Substitutions in a minibinder against a polymerase nucleotidyl transferase domain

The target was a polymerase nucleotidyl transferase domain-containing protein from Alphaproteobacteria.

Target sequence: MALPVQSIRAVSEHRDVLQAVADLLRQGREKDVRHLLDDVSARSVGPFRSEAAAIAFLRDRLVASLRPKMVWLFGSRARGDARPDSDFDLLVVLPDGLSEAAYIPKAVAAPLVACGLPFDVVPCTWAAFMADRALDGTLVNRVVTEGRLLYQDRVLRRKGAA

Starting binder: MDEEEAEKYMREKFDELAKKLGFKYTLSFFFAIGENIGYRFIYDKDTTIIRAEYHFTKDEVFLSVYENGKKKSEEILSVR

Predicted starting complex, target first:
Amino acid sequence: MALPVQSIRAVSEHRDVLQAVADLLRQGREKDVRHLLDDVSARSVGPFRSEAAAIAFLRDRLVASLRPKMVWLFGSRARGDARPDSDFDLLVVLPDGLSEAAYIPKAVAAPLVACGLPFDVVPCTWAAFMADRALDGTLVNRVVTEGRLLYQDRVLRRKGAA
Amino acid sequence: MDEEEAEKYMREKFDELAKKLGFKYTLSFFFAIGENIGYRFIYDKDTTIIRAEYHFTKDEVFLSVYENGKKKSEEILSVR
Repeated sequence: MALPVQSIRAVSEHRDVLQAVADLLRQGREKDVRHLLDDVSARSVGPFRSEAAAIAFLRDRLVASLRPKMVWLFGSRARGDARPDSDFDLLVVLPDGLSEAAYIPKAVAAPLVACGLPFDVVPCTWAAFMADRALDGTLVNRVVTEGRLLYQDRVLRRKGAA
Repeated sequence: MDEEEAEKYMREKFDELAKKLGFKYTLSFFFAIGENIGYRFIYDKDTTIIRAEYHFTKDEVFLSVYENGKKKSEEILSVR
């Protein structure tokens, strides 16, 4: 009994993947294929295939645009109890001595506008970070205790490699 | 209010009381954390820290007292 031909518009580089899926379907493994696709979809975060990919994008965009001292992830995404629609809470530690306008949350968040992710960006001067990190009940203390360091400027530490 | 004006105001308001309680003024610096932007002033004695923050956007002073790194009290004072 011949199977009917189905036609799908696709990128030619994906032929082997499409054929592998078709082979699994011919073997009667539709439930396995659906399970895999559901698992992939459940890992997606906004336009990204995973939370890790979303985090890397946010980190890299902030670093490229702002040249921060540090970037920390905190909140539910750092604790591991986030829902798929939870915000990415980010503490962006900036050098002291910039203009006051550079520390406005909207200015610090600007590199992330329209990225397809829910985020909350908290700018922080270096002096405030260093002062508050050991003071219980401060935001900075909570971030260093529960958060995840995503980026640290290499200038803060580099022993001679020569 | 610029840093010099903020320091003058804070020292005029708090230095005499801090001195009577045995606290020493140690430093001030510009700070930003989230929406809060201003100048922070530190008085310390042993393991106790009094942190007085003048916030530009709110025209308020936030006083916090920490003992061994733990917050013991806080108070908000209006400048005007």

All structures and binding changes here came from a computational model that predicted and assessed each interface, and none was measured.

Design 1. With A32H, the binder's predicted grip on the target loosened sharply. In the starting design, A32 sat on the first strand, rested against target Y103 and hydrogen-bonded through its backbone to target T125. The histidine variant could not be placed reliably on the target, leaving no new contacts to explain the loss. The starting design remained the parent, meaning the best design so far.

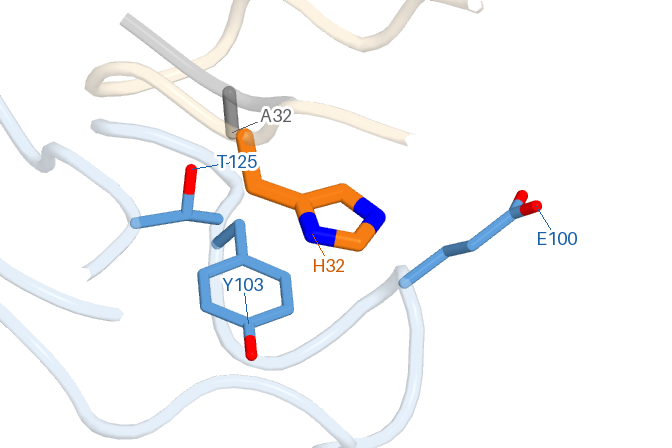
A32H laid onto the parent's pose near target E100, Y103 and T125, with the old side chain gray, the new one orange and target residues blue. Dashes in these pictures mark polar contacts in a single prediction; the discussion ignores those that don't recur across predictions.

Design 2. As a result of A32Y, predicted affinity fell steeply. Tyrosine put a large aromatic ring in place of alanine's methyl group, and no dependable complex emerged. The ring may have disturbed the strand's backbone pairing with target T125, though that is only an inference. The parent kept its alanine.

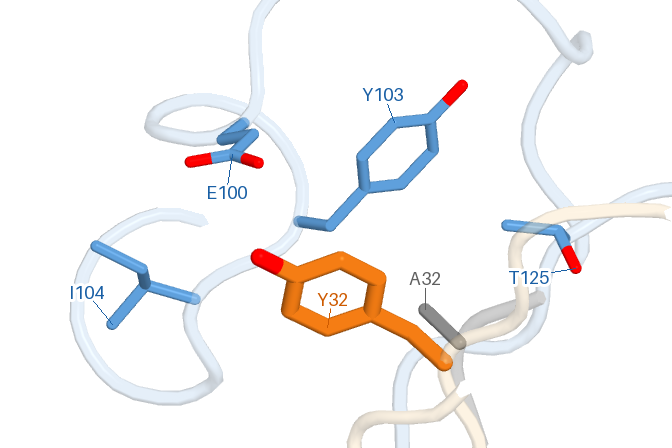
A32Y with target E100, Y103, I104 and T125.

Design 3. The computed consequence of G69N was stronger binding. The loop glycine had made a backbone hydrogen bond with target D136. Asparagine kept that bond and added contact with target L135, while elsewhere binder I37 met target I104. A modest side chain probably let the loop cover more of the target without straining its backbone. This design became the parent.

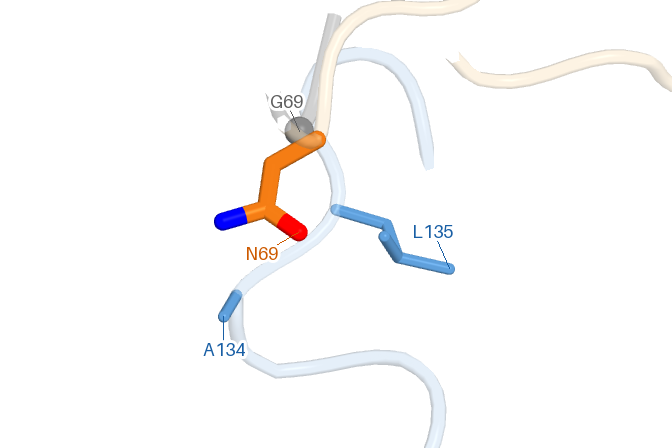
G69N with target A134 and L135.

Design 4. Modelling suggested that F56R and N69F together bound far more loosely than the parent. Both positions lay in binder loops, F56 against target E100 and N69 against target L135 and D136. Arginine could in principle pair with a glutamate, and phenylalanine with a leucine, but the variant had no trustworthy placement. Neither substitution could be blamed alone, and both were dropped.

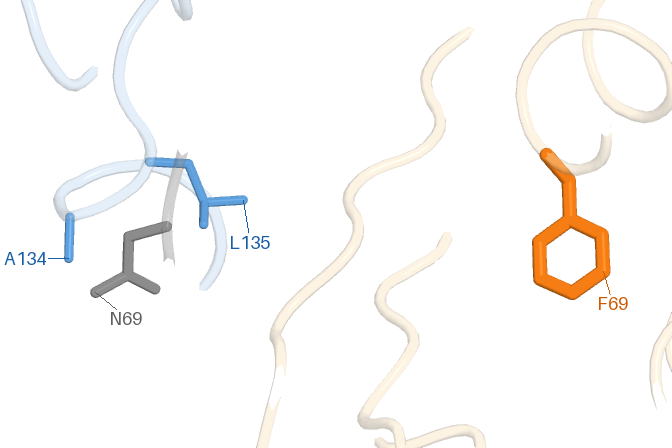
N69F laid onto the parent's pose near target A134 and L135.

Design 5. With I33F and K70R, the modelled grip slackened greatly. On the first strand, I33 had leaned on target A128, whereas phenylalanine reached target V122, C124, L139 and V140. Binder E35 also lost its contact with target P105. Position 70, on the fifth strand, only grazed target D136 as either lysine or arginine. The ring may have found its hydrophobic partners at the cost of shifting the adjoining loop, but the two substitutions were not separated. Neither was kept.

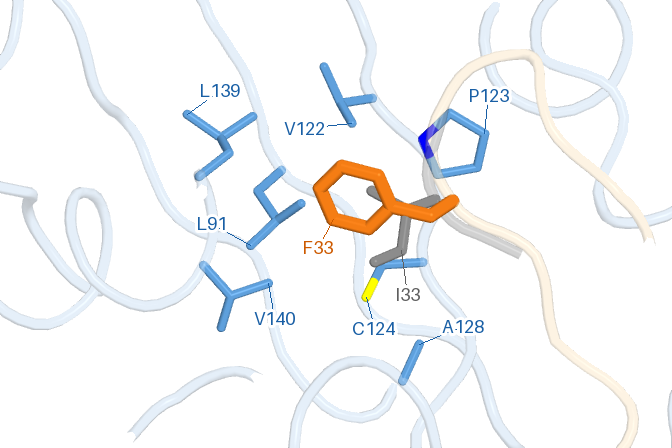
I33F among target residues including V122, C124, A128, L139 and V140.

Design 6. After K71L, predicted affinity held about level. Lysine and leucine alike only brushed target D136 from the fifth strand, suggesting that the positive charge had gained little from that aspartate. The parent stayed as it was.

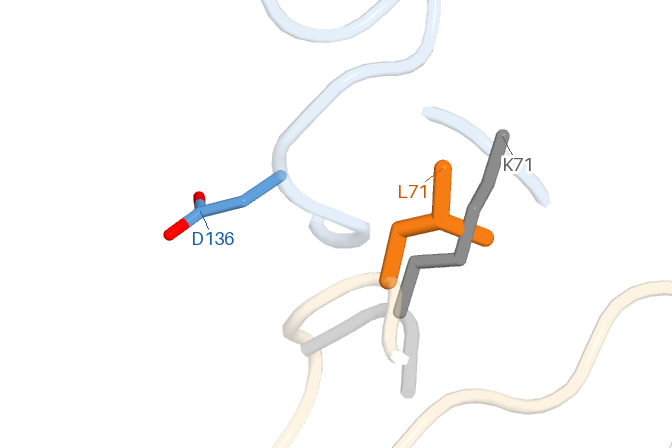
K71L with target D136.

Design 7. The predicted consequence of A32H, now on the parent carrying N69, was much weaker binding. Alanine had again contacted target Y103 and T125, and again the histidine variant's position on the target was uncertain. The change in the loop had apparently not helped accommodate it, and A32 stayed.

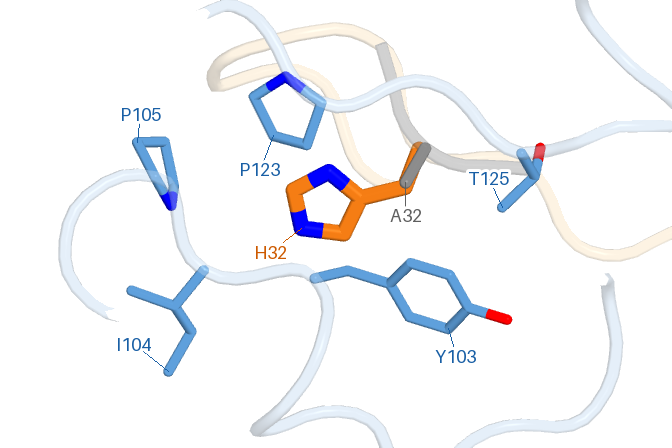
A32H with target Y103, I104, P105, P123 and T125.

Design 8. The modelled complex suggested that G34Y with E35K loosened binding. In the loop after the first strand, tyrosine preserved glycine's backbone hydrogen bond to target P123 and added contact with target V122. However, lysine only skimmed target P105, where glutamate had sat closely, and binder I37 parted from target I104. The loop may have fitted less well overall, through either substitution or both. The pair was discarded.

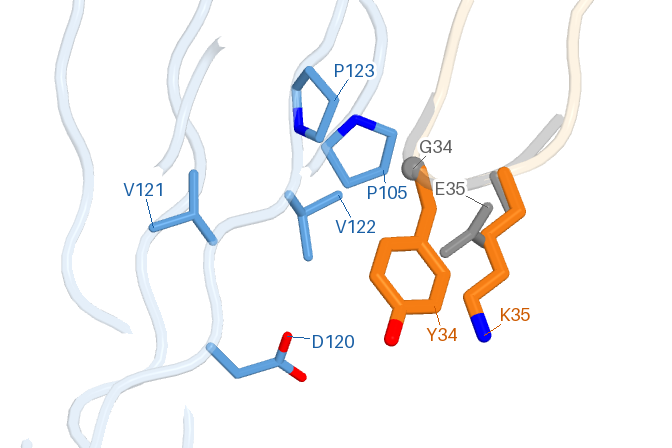
G34Y and E35K with target P105, D120, V121, V122 and P123.

Design 9. The predicted grip of the F41I variant tightened. Neither phenylalanine nor isoleucine at this second-strand position made lasting contact with the target, and binder I37 lost its contact with target I104, so the contacts did not explain the gain. Isoleucine suits beta strands and may have helped the binder's own sheet. This design, carrying G69N and F41I, became the parent.

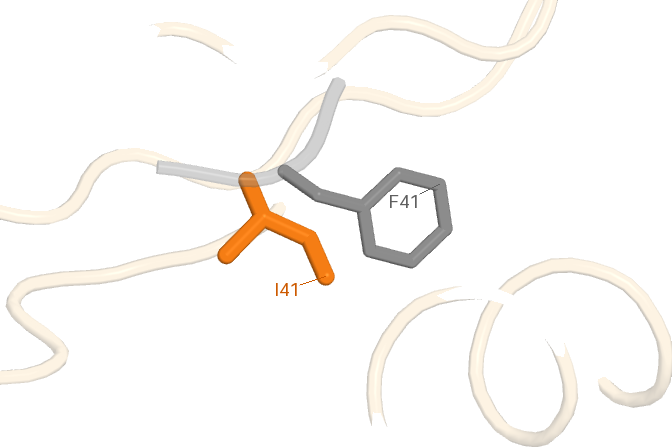
F41I, with no target residue near enough to be drawn.

Design 10. As a result of F29N and R40I, computed affinity dropped heavily. On the first strand, F29 had covered target A127, A128 and A131. Asparagine retained only A127 of these and hydrogen-bonded to target D96. On the second strand, R40's salt bridge to target D132 gave way to a glancing touch of isoleucine on target A131. Binder I33 moved from target A128 to C124, and binder R51 gained contacts with target A131 and L135. These additions seemingly could not offset losing both nonpolar cover and a charge pair, and neither substitution was retained.

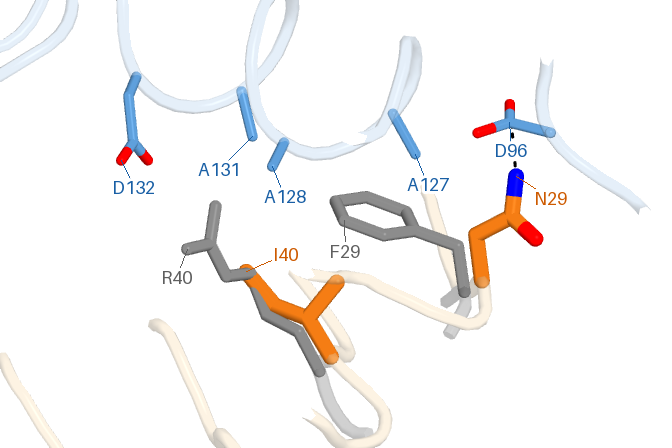
F29N and R40I with target D96, A127, A128, A131 and D132.

Design 11. The consequence of A32H on the parent carrying I41 and N69 was greatly weakened binding in the model. Where alanine had sat against target Y103 and paired with target T125, the histidine variant gave no reliable arrangement to inspect. The parent was unchanged.

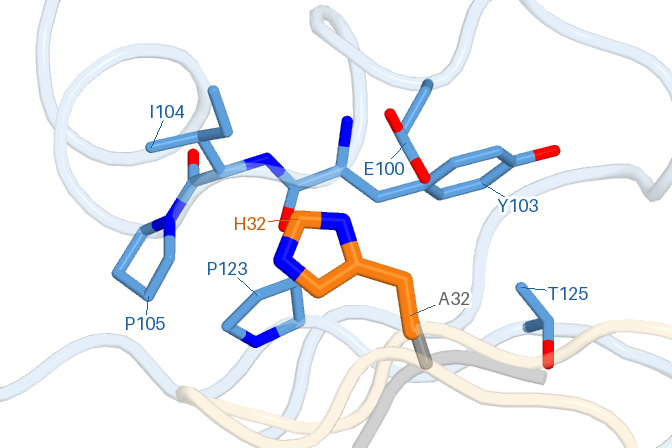
A32H laid onto the parent's pose near target residues including E100, Y103 and T125.

Design 12. The modelled complex indicated that F30Q loosened binding. From the first strand, F30 had lain against target E100, Y103 and T125. Glutamine scarcely reached E100 and T125, although binder I37 picked up contact with target Y103. A flexible polar side chain was probably a poor replacement for the broad ring, and F30 stayed.

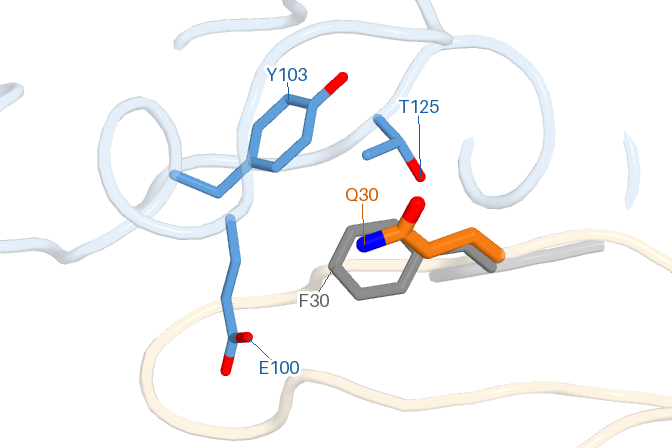
F30Q with target E100, Y103 and T125.

Design 13. The F29E variant's predicted grip was far looser. Of the three target alanines under F29, glutamate touched only A127, while binder R40 gained contact with target A128. Alanine side chains offer a carboxylate no partner, so this helical patch likely preferred a nonpolar cover. The substitution was dropped.

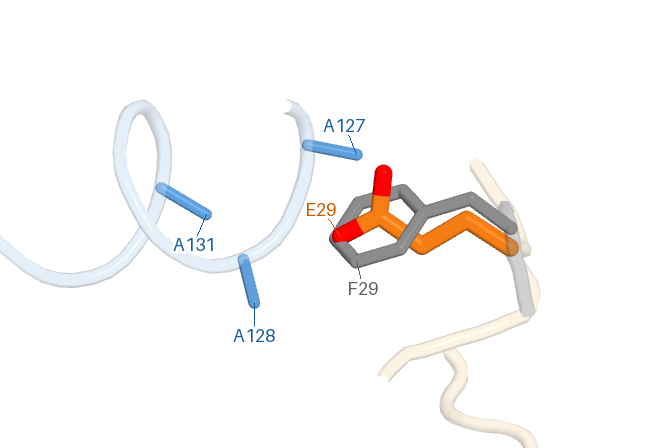
F29E with target A127, A128 and A131.

Design 14. After I33V, computed affinity was about the same. Valine, one carbon smaller, traded isoleucine's close contact with target A128 for light touches on target P123, C124, A128, D132 and L139. Binder I37 also met target Y103. The position appeared to accept either branched aliphatic residue, and the parent kept isoleucine.

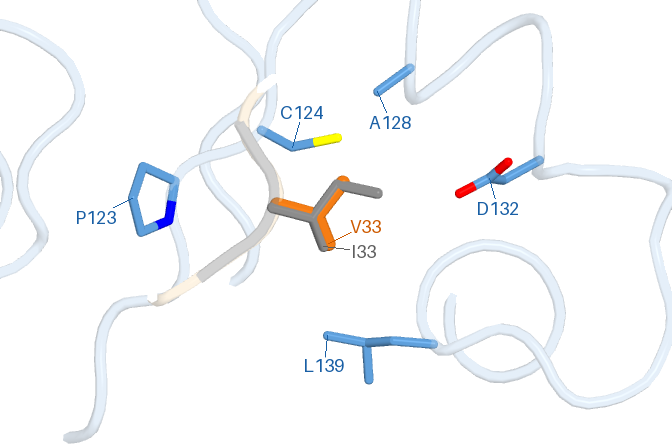
I33V with target P123, C124, A128, D132 and L139.

Design 15. The predicted consequence of A32H with K71L was stronger binding. Histidine kept alanine's contact with target Y103 and its backbone hydrogen bonds to target T125. It also settled against target E100 and T125 and hydrogen-bonded to E100. Binder F30 lost its contacts with those same three residues, suggesting that histidine took over its site, and binder E3 came near the like charge of target E100. Position 71 had no lasting target contact before or after. A32H alone had fared far worse on this parent, and K71L alone had been neutral on an earlier one, so the gain appeared to need the combination. The contacts did not reveal leucine's part. This design became the parent.

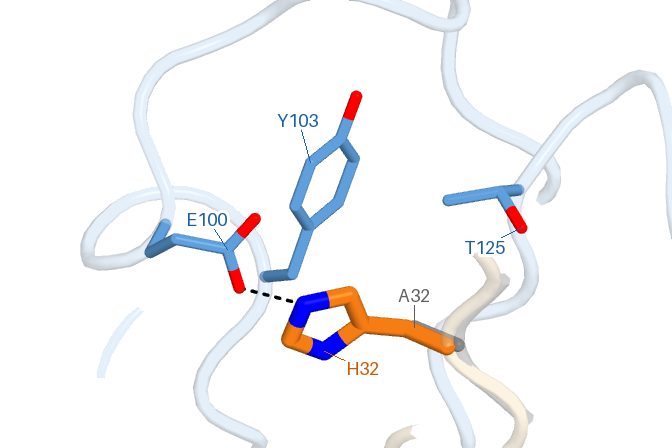
A32H with target E100, Y103 and T125.

Design 16. The modelled complex suggested that F29Y greatly loosened binding. Tyrosine still covered target A127 and A128 but lost A131. Its only addition was a hydroxyl, which may have been too polar or too bulky for a close fit on the alanine patch. The parent kept F29.

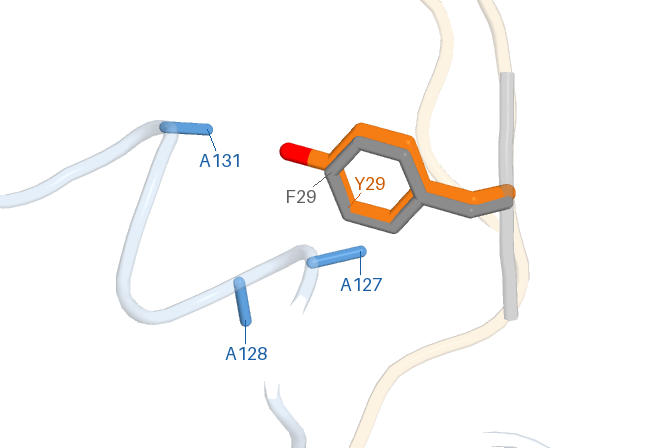
F29Y with target A127, A128 and A131.

Design 17. With E35F and Y66V, the computed grip weakened sharply. Loop position 35 still met target P105, and position 66 on the fourth strand still met target L135, but binder N69 no longer rested against target A134 and L135. Tyrosine's ring may have supported the N69 loop in a way valine could not, although the effect of E35F could not be separated. Both were dropped.

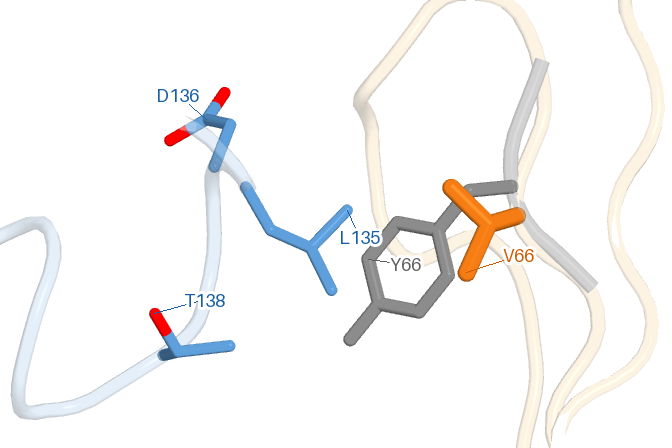
Y66V with target L135, D136 and T138.

The best overall was design 15, carrying A32H, F41I, G69N and K71L. Its interface was modelled with confidence, and it was predicted to bind far better than the starting design.

Final binder: MDEEEAEKYMREKFDELAKKLGFKYTLSFFFHIGENIGYRIIYDKDTTIIRAEYHFTKDEVFLSVYENNKLKSEEILSVR

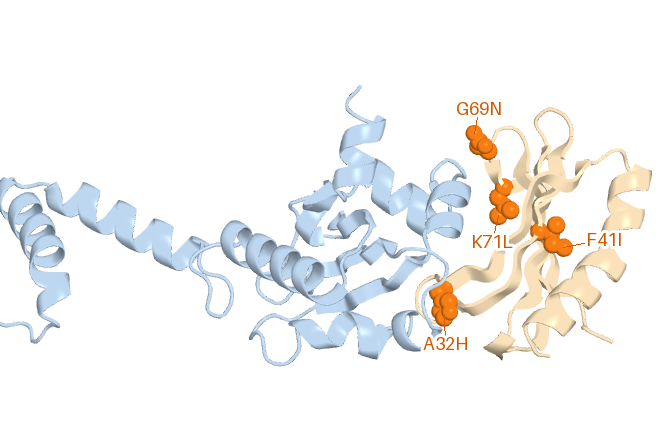
The whole final complex, with the target pale blue, the binder pale orange and side chains that differ from the start as orange spheres.

The predictions favored a binder whose first strand and following loop paired with the target's backbone, H32 with target T125 and G34 with target P123. Alongside that pairing, they favored phenylalanine at binder position 29 over the target's alanine patch, and isoleucine or valine at 33. The target surface formed by E100, Y103 and T125 seemed to want a ring, supplied by binder F30 or H32, with histidine succeeding only alongside L71.

Elsewhere, the preferred design set binder R40 and R51 against the negative charge of target D132, and binder E35 against target P105. Binder Y66 and N69 covered target L135, with asparagine preferred to glycine and its backbone bonded to target D136. Isoleucine at binder position 41 helped without any steady target contact.

The predictions argued against glutamate or tyrosine at binder position 29, glutamine at 30, and histidine or tyrosine introduced alone at 32. Designs with new aromatic rings at 33, 34, 35 or 69, or without R40 or Y66, also fared worse, though each carried a second substitution that may have shared the blame.